Engineer: Which surface of the target does this nanobody cover?

Analyst: A mostly helical face of FAM136A from Strongyloidoidea, a protein identified by orthology to a human one. Hydrophobic side chains lie there among glutamines and charged residues.

Engineer: The target sequence is MEKEQKRMMIAVNDFVEQMEKKYFRGVQKTMFECSARCVSDNYSERENVEHCIDTCGNNLQRIQNYLKNELQTLQDQLSRCAMTAYDKAIQKHGKPKSHEDVKKVEKALNEQMPTCVDDHIALLPEIEKRFISDAYNNLQ

The starting nanobody is QVQLVESGGGLVQAEGSLRLSCLVSGDFLAFATLGWYRQAPGKQREFVARIGFLGTTNYADSVRGRFTISKDNSKKTLYLQMGSLQPEDTAVYYCRLDFPRSYWGQGTQVTVSS

Structure prediction before any mutation:
């Protein structure tokens, strides 16, 4: 269980690091350039300049929210895979009533969880494809 | 079996801060999502915050920016750092764990005076 959780965490952290480098930094740079133009306006009222700056962040917020939602969905899917593995173990061994029962259920889980994790790591490239088509390419 | 024990509640003045803790014990915790819920007198229990096993956090709109959920896996402890507390935050706060089924703590009272 813990080994497989760590393996999933490493894959997701690497994926997020790559997404930040490939897509997010460029959008953030554009946000800062936009904000610099907002403050160069010496004629607008303070509140209008503040609104201008807030609007400059809309694209970054959009892609951050998209990726957050995709990762939340991935986590929920893997959690359901783990719940299915647990249910199968319970069907084979019964609900654990002792430490020995817990060990049997844990062994059965450890046999199934590598497949759950592998399947969900394999979804990361598909998340990137959807991110590009549904969020990144539709920035304003 | 899963046990959840909340602590850190109490009386605090408006604009004050509190840190709630939830000690988590049990088996099969690696893929669980942990969260905080609250129930004010006469109201239904409502979602406050959650943290998944991937570290992704979600907050209710009413607490976003004021509350921070975190966990320490080595201590098996879930935290809720509550800042800028208002009287409407007064409630019993419950710790929740979702794997393999939903489990709840007994709750800890938070009272925010004006």
């Amino acid at each position: 269980m813990e080994k497989e959780q760590k393996r999933m965490m490493i894959a997701v952290n690497d994926f997020v690091e790559q997404m930040e480098k490939k897509y997010f930094r460029g959008v953030q740079k554009t946000m800062f350039e936009c904000s610099a133009r907002c403050v160069s306006d010496n004629y607008s009222e303070r509140e209008n300049v503040e609104h201008c700056i807030d609007t400059c962040g809309n694209n970054l917020q959009r892609i951050q929210n998209y990726l957050k939602n995709e990762l939340q969905t991935l986590q929920d899917q893997l959690s359901r895979c783990a719940m299915t593995a647990y249910d199968k173990a319970i069907q084979k061994h019964g609900k654990p009533k002792s430490h020995e029962d817990v060990k049997k259920v844990e062994k059965a889980l450890n046999e199934q969880m590598p497949t759950c994790v592998d399947d969900h790591i394999a979804l990361l490239p598909e998340i990137e494809k959807r991110f590009i088509s549904d969020a990144y390419n539709n920035l304003q | 079996q899963v046990q959840l024990v909340e602590s850190g509640g109490g009386l605090v003045q408006a604009e004050g801060s509190l840190r709630l803790s939830c000690l988590v014990s049990g088996d099969f915790l690696a893929f669980a999502t942990l969260g905080w819920y609250r129930q004010a007198p006469g109201k239904q229990r409502e979602f406050v915050a959650r943290i998944g096993f991937l570290g992704t956090t979600n907050y209710a709109d009413s607490v976003r920016g004021r509350f921070t959920i975190s966990k320490d896996n080595s201590k098996k402890t879930l935290y809720l750092q509550m800042g800028s507390l208002q009287p409407e935050d007064t409630a019993v706060y419950y710790c929740r764990l979702d794997f393999p089924r939903s489990y709840w703590g007994q709750g800890t009272q938070v009272t925010v005076s004006s």

Numbering runs sequentially along each chain, without an antibody scheme. What are the answers based on?

Analyst: Every structure, and every verdict on whether a swap helps, harms or preserves binding, is computed rather than measured. Each mutant is made from the running best and compared with it.

Engineer: In the binder's CDR2, Gly52 only grazes the target's Gln75. What's the binding outcome of threonine in place of Gly52?

Analyst: A large predicted reduction, so glycine stays. The mutant has no reliable docked position. A branched side chain may crowd the loop or disfavour a backbone shape that glycine allows.

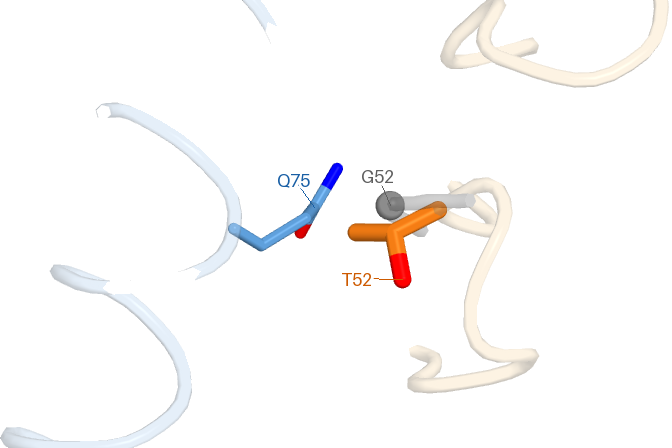
Threonine in place of Gly52 near Gln75, with the old side chain gray, the new one orange and target residues blue. Dashes in these pictures mark polar contacts in a single prediction; the text goes by what most predictions agree on, which may be fewer bonds.

Engineer: Thr33, in CDR1, also just brushes the target's Gln75. Is tyrosine in place of Thr33 a gain, a loss or neutral?

Analyst: A predicted gain, and this becomes the running best. Tyrosine lies against Gln75 and hydrogen-bonds to the target's Asp76, including its backbone. The longer side chain probably bridges a gap, bringing its hydroxyl to polar partners.

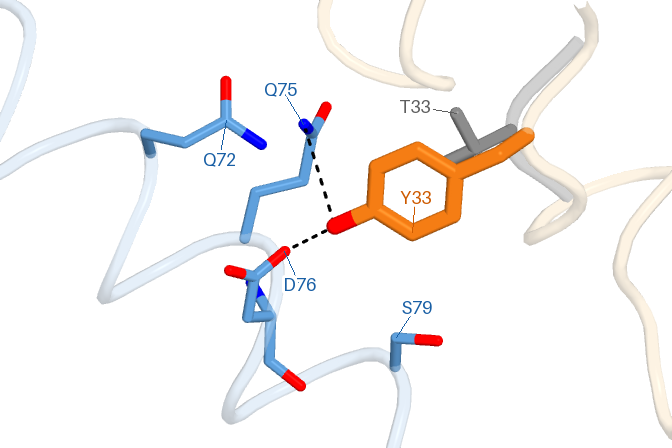
Tyrosine in place of Thr33, with the target's Gln72, Gln75, Asp76 and Ser79.

Engineer: Leu54, in CDR2, rests on the target's Met8, Met9 and Gln75, with a backbone hydrogen bond to Gln75. Say we put aspartate in place of Leu54. Gain, loss or no real change?

Analyst: A large predicted loss, with no convincing complex, so the swap is dropped. Burying a carboxylate against methionines would likely cost it its water without supplying a partner.

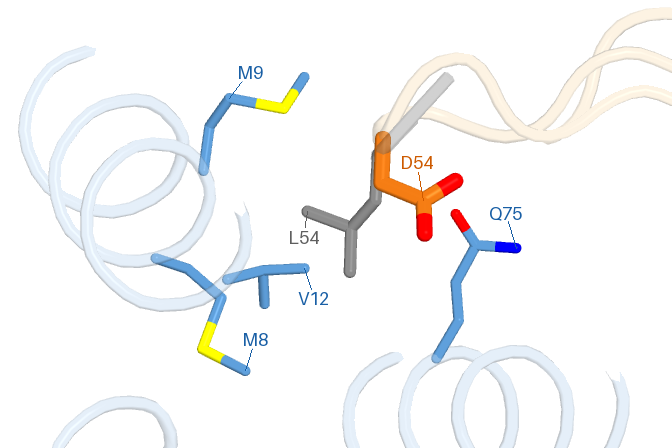
Aspartate in place of Leu54, overlaid on the earlier pose beside the target's Met8, Met9, Val12 and Gln75.

Engineer: Pro100, in CDR3, sits against the target's Tyr86. Would phenylalanine in place of Pro100 make a stronger or weaker candidate?

Analyst: Much weaker, the prediction suggests, so proline remains. The ring keeps Tyr86 and adds the target's Met83, but CDR2 loses hydrogen bonds to the target's Gln5 and Gln72. Proline may hold CDR3 in a shape that seats the whole binder.

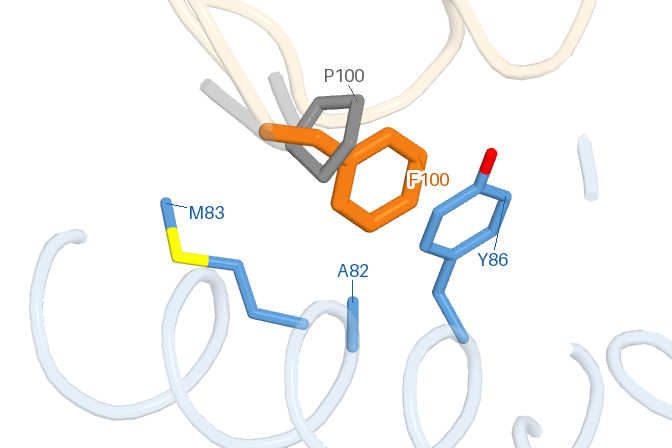
Phenylalanine in place of Pro100, with the target's Ala82, Met83 and Tyr86.

Engineer: Phe53, in CDR2, covers the target's Gln75, Leu78 and Ser79, and its backbone hydrogen-bonds to Gln5 and Gln75. What happens to affinity with isoleucine in place of Phe53?

Analyst: Predicted affinity falls sharply, and the running best stands. Isoleucine retains those hydrogen bonds and touches Leu78 and Ser79, but no longer packs against Gln75. A flat ring probably covers this stretch of helix better than a branched chain.

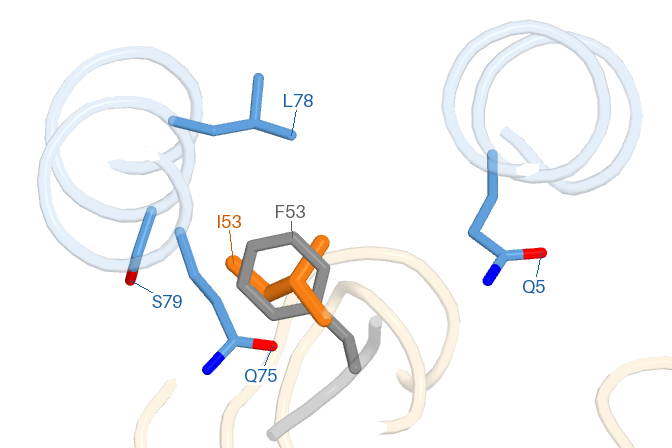
Isoleucine in place of Phe53, with the target's Gln5, Gln75, Leu78 and Ser79.

Engineer: Ala30, in CDR1, meets the target's Met1, Glu2 and Gln5. Is histidine in place of Ala30 favourable or unfavourable?

Analyst: Unfavourable in the model, so it isn't kept. Histidine touches the same residues and adds a backbone hydrogen bond to Gln5, so the contacts don't explain the decline.

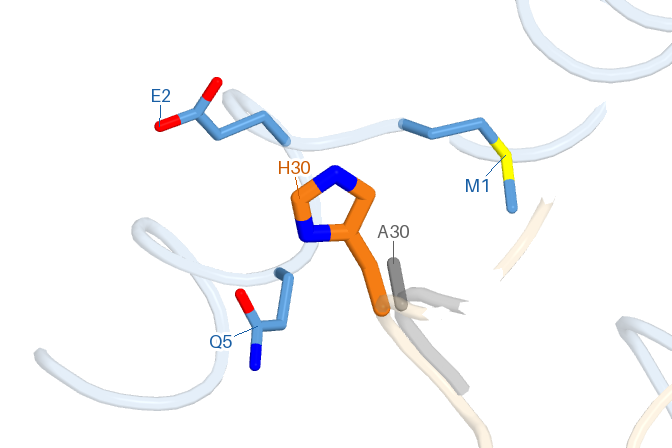
Histidine in place of Ala30, with the target's Met1, Glu2 and Gln5.

Engineer: Back to Leu54, on the target's Met8, Met9 and Gln75. What's the outcome of phenylalanine in place of Leu54?

Analyst: A predicted improvement, which becomes the running best. The ring keeps Met8 and Gln75 and reaches the target's Val12 and Leu74, though Met9 and the backbone hydrogen bond drop out. It likely fills more of the hydrophobic patch between the helices, which also fits aspartate's poor showing.

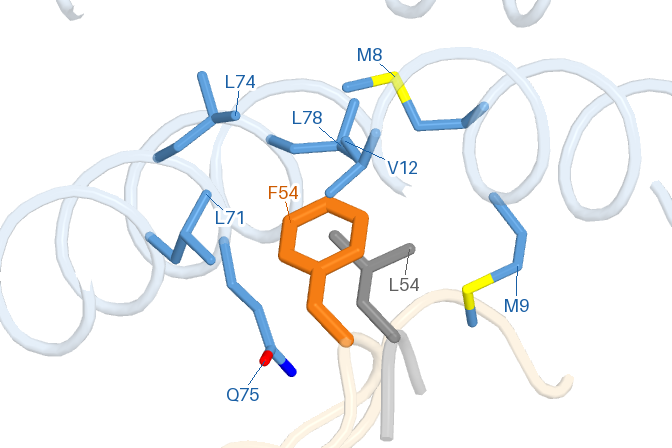
Phenylalanine in place of Leu54, with the target's Met8, Met9, Val12, Leu71, Leu74, Gln75 and Leu78.

Engineer: Thr56, in CDR2, leans on the target's Lys68, Leu71 and Gln72, and hydrogen-bonds to Gln72. How would you label serine in place of Thr56?

Analyst: A large computed loss, so we keep threonine. Serine only skims Lys68 and Gln72. Since the hydroxyl survives the swap, the missing methyl group probably matters, supplying nonpolar bulk against the helix.

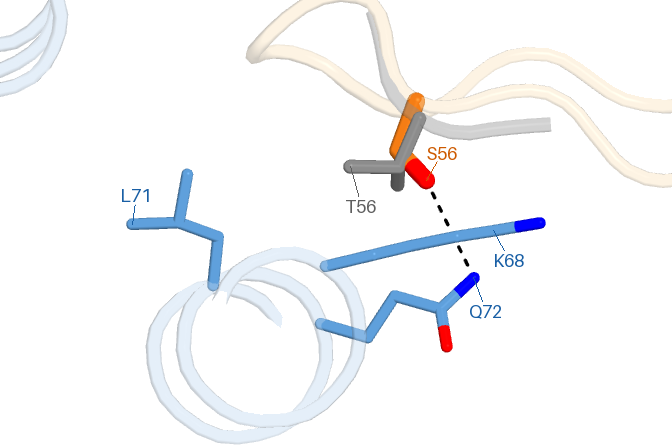
Serine in place of Thr56, with the target's Lys68, Leu71 and Gln72.

Engineer: Phe31, in CDR1, nestles among the target's Gln5, Met8, Leu78, Ala82 and Met113, with backbone hydrogen bonds to Gln5, Gln75 and Ser79. Suppose we use valine in place of Phe31. Does binding change?

Analyst: A large loss is predicted, and phenylalanine stays. Valine touches only Met1, Ala82 and Met113 on the target, and those hydrogen bonds disappear. It seems too short for a pocket where several helices meet.

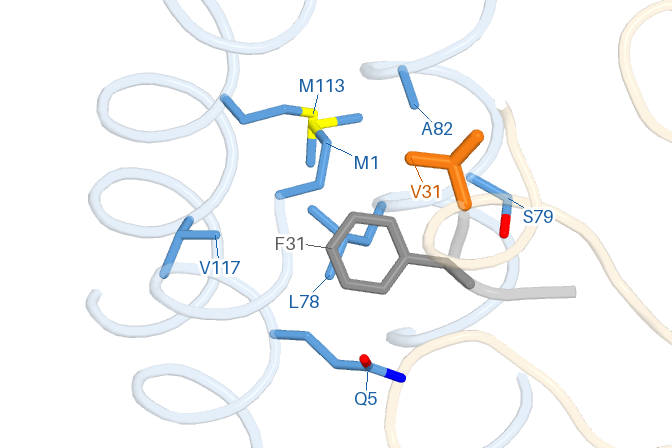
Valine in place of Phe31, with the target's Met1, Gln5, Leu78, Ser79, Ala82, Met113 and Val117.

Engineer: Take serine in place of Ala30, aspartate in place of Gly55 and isoleucine in place of Thr56 together. Ala30 now grazes the target's Met1, Gln5 and Ala82, Gly55 has no steady partner, and Thr56 holds Lys68, Leu71 and Gln72. Stronger or weaker?

Analyst: Stronger, by prediction, and all three enter the running best. Ser30 settles against Met1 and Gln5 and hydrogen-bonds to the backbone of the target's Glu2. Asp55 merely brushes the target's Met9 and Gln75. Ile56 keeps threonine's packing without its hydrogen bond, consistent with bulk mattering there. No single swap can take the credit.

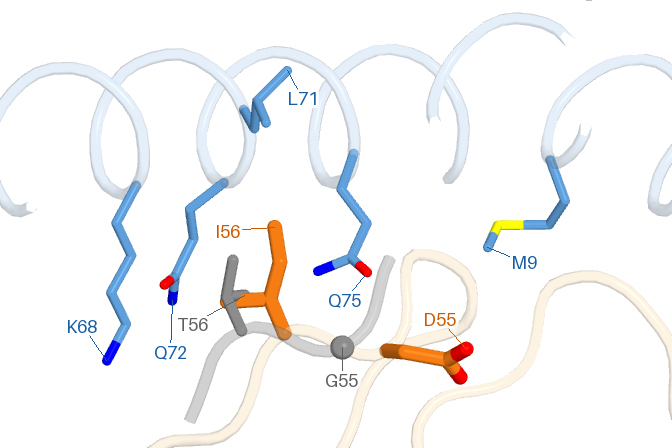
Isoleucine in place of Thr56 and aspartate in place of Gly55, with the target's Met9, Lys68, Leu71, Gln72 and Gln75.

Engineer: Given Ser30's contacts with the target's Met1, Glu2 and Gln5, what does glycine in place of Ser30 do to affinity?

Analyst: Modelled affinity drops steeply, so serine is retained. Glycine makes only a backbone hydrogen bond to Gln5, and the binder's Phe31 loses the target's Met1 and Glu4. Removing the side chain may both release the target's N-terminus and loosen CDR1.

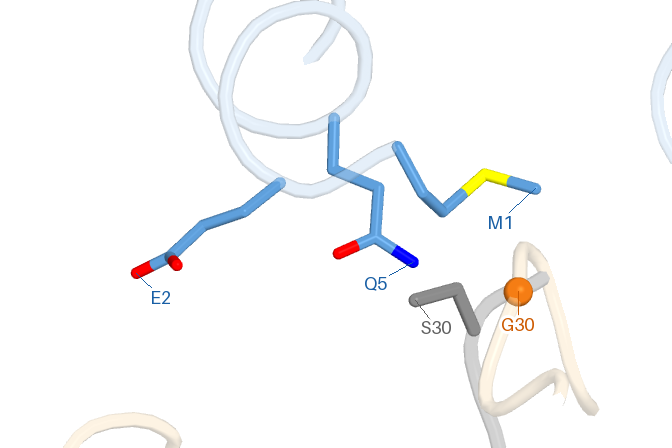
Glycine in place of Ser30, with the target's Met1, Glu2 and Gln5.

Engineer: Phe28, in CDR1, spreads across the target's Tyr86, Val102, Val105, Glu106 and Leu109. Is alanine in place of Phe28 favourable?

Analyst: It looks neutral in the prediction, and the running best is unchanged. Alanine has no lasting contact, but the binder's Asp27 gains a hydrogen bond to the target's His99, and the binder's Leu29 reaches Glu106. Those neighbours may compensate, so a well-packed residue need not be essential.

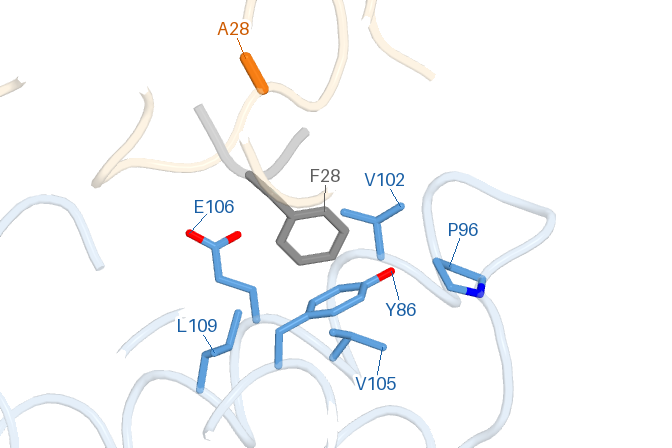
Alanine in place of Phe28, with the target's Tyr86, Pro96, Val102, Val105, Glu106 and Leu109.

Engineer: Ser30 still lies by the target's Met1 and Gln5, bonded to Glu2's backbone. What comes of leucine in place of Ser30?

Analyst: A predicted reduction, so it isn't adopted. Leucine adds the target's Ala82, Leu109 and Met113 but loses the hydrogen bond, while the binder's Phe31 loses Met1, Glu4 and Met113. Leucine may be competing for its neighbour's pocket.

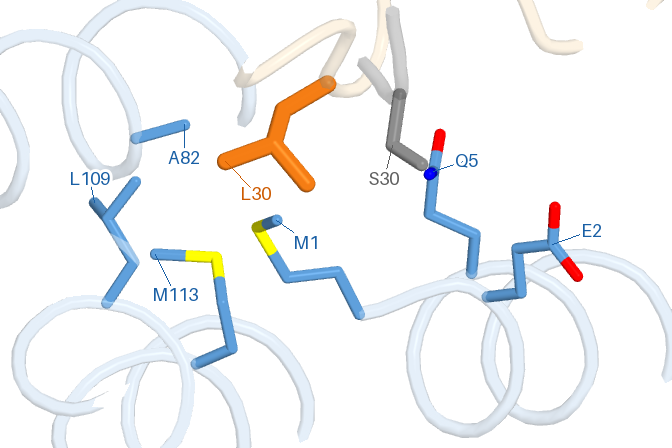
Leucine in place of Ser30, with the target's Met1, Glu2, Gln5, Ala82, Leu109 and Met113.

Engineer: Pro100 still rests on the target's Tyr86. Gain, loss or neutral for methionine in place of Pro100?

Analyst: A predicted loss, and proline stays. Methionine also meets Tyr86, while the binder's Phe99 loses the target's Met1. The contacts explain little, though as with phenylalanine, losing proline's rigidity could be the cost.

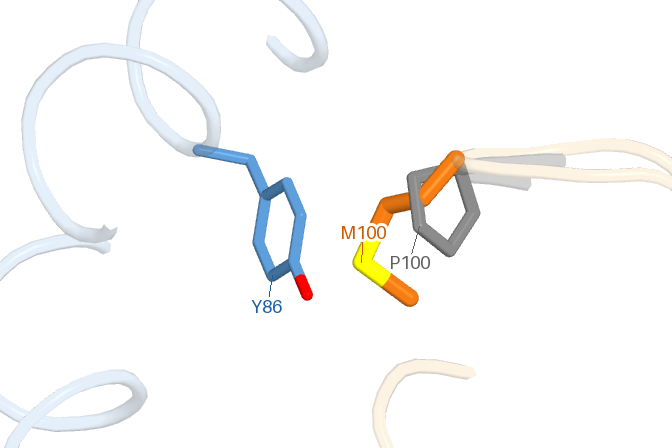
Methionine in place of Pro100, with the target's Tyr86.

Engineer: Say we combine glutamate in place of Asp27, asparagine in place of Ser30 and valine in place of Phe53. On the target, CDR1's Asp27 touches Val102, Ser30 meets Met1, Glu2 and Gln5, and Phe53 covers Gln75, Leu78 and Ser79. Any change in binding?

Analyst: A large modelled loss, so none carries forward. Glu27 keeps Val102, Asn30 lacks the hydrogen bond to Glu2, and Val53 gives up Leu78 and Ser79. That echoes isoleucine at 53, but the blame can't be apportioned.

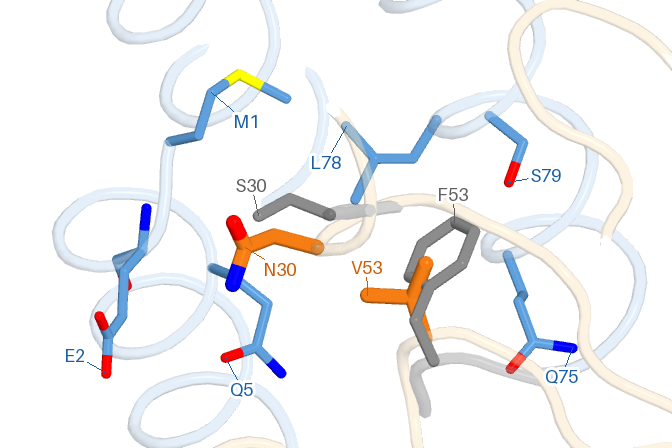
Valine in place of Phe53 and asparagine in place of Ser30, with the target's Met1, Glu2, Gln5, Gln75, Leu78 and Ser79.

Engineer: Consider glutamine in place of Tyr33, threonine in place of Phe53 and phenylalanine in place of Pro100. Tyr33 bonds to the target's Asp76 and, like Phe53, lies along Gln75 and Ser79, while Pro100 meets Tyr86. A stronger or weaker candidate?

Analyst: Far weaker, it's predicted, and the running best holds. No dependable binding arrangement emerges. Removing both rings from the helix is a plausible cause, but phenylalanine at 100 already fared badly alone.

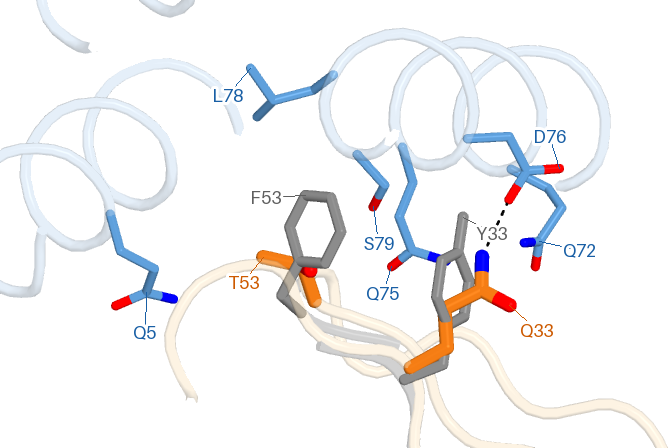
Threonine in place of Phe53 and glutamine in place of Tyr33, with the target's Gln5, Gln72, Gln75, Asp76, Leu78 and Ser79.

Engineer: What happens to affinity with tryptophan in place of Asp27, leucine in place of Phe31 and alanine in place of Ile56? Asp27 touches the target's Val102, Phe31 fills the pocket by Leu78, Ala82 and Met113, and Ile56 rests on Lys68, Leu71 and Gln72.

Analyst: Expected affinity falls greatly, so these swaps are discarded. The model can't place this mutant with confidence. Smaller residues at 31 and 56 each hurt earlier and may do so here, while tryptophan's part is unknown.

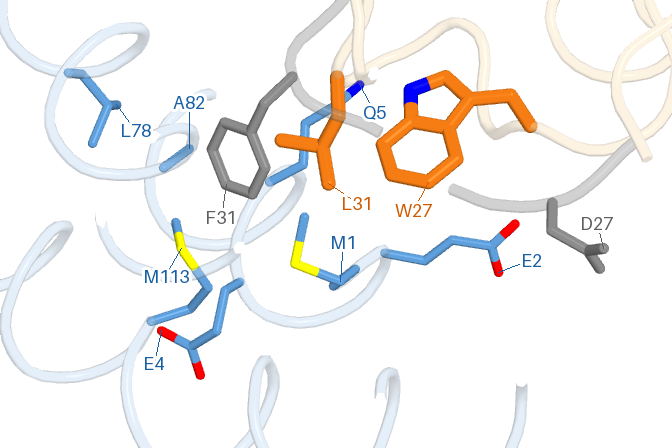
Leucine in place of Phe31 and tryptophan in place of Asp27, overlaid on the earlier pose beside the target's Met1, Glu2, Glu4, Gln5, Leu78, Ala82 and Met113.

Engineer: Which design comes out best overall?

Analyst: The one carrying Ser30, Tyr33, Phe54, Asp55 and Ile56. It is predicted to bind far better than the start, with a confidently modelled interface.

Its sequence is QVQLVESGGGLVQAEGSLRLSCLVSGDFLSFAYLGWYRQAPGKQREFVARIGFFDITNYADSVRGRFTISKDNSKKTLYLQMGSLQPEDTAVYYCRLDFPRSYWGQGTQVTVSS

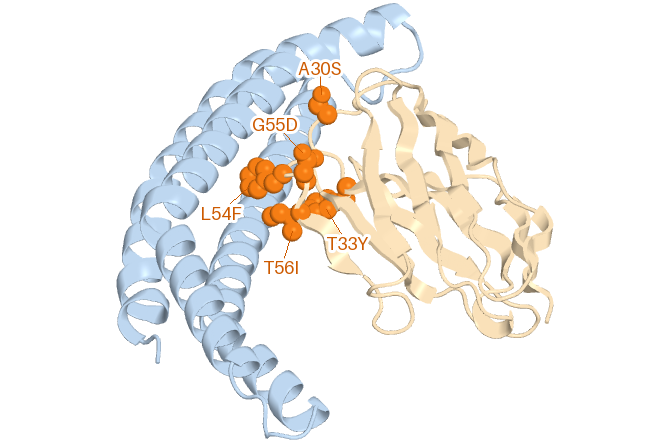
The whole final complex, with the target pale blue, the binder pale orange and side chains that differ from the start as orange spheres.

Engineer: So what does this target want from a binder?

Analyst: The predictions favour aromatic rings in CDR1 and CDR2. The binder's Phe31 fills the pocket by the target's Leu78, Ala82 and Met113, Phe53 covers Gln75 through Ser79, Phe54 occupies the patch around Met8, Val12 and Leu74, and Tyr33 hydrogen-bonds to Asp76. They also favour branched bulk at binder position 56, a small side chain such as serine at 30, glycine at 52 and proline at 100. Phe28 appears replaceable, and Asp55's own contribution is unresolved. They argue against shrinking 31, 53 or 56, putting aspartate at 54, using glycine or bulky residues at 30, and assuming that extra contacts mean a better design.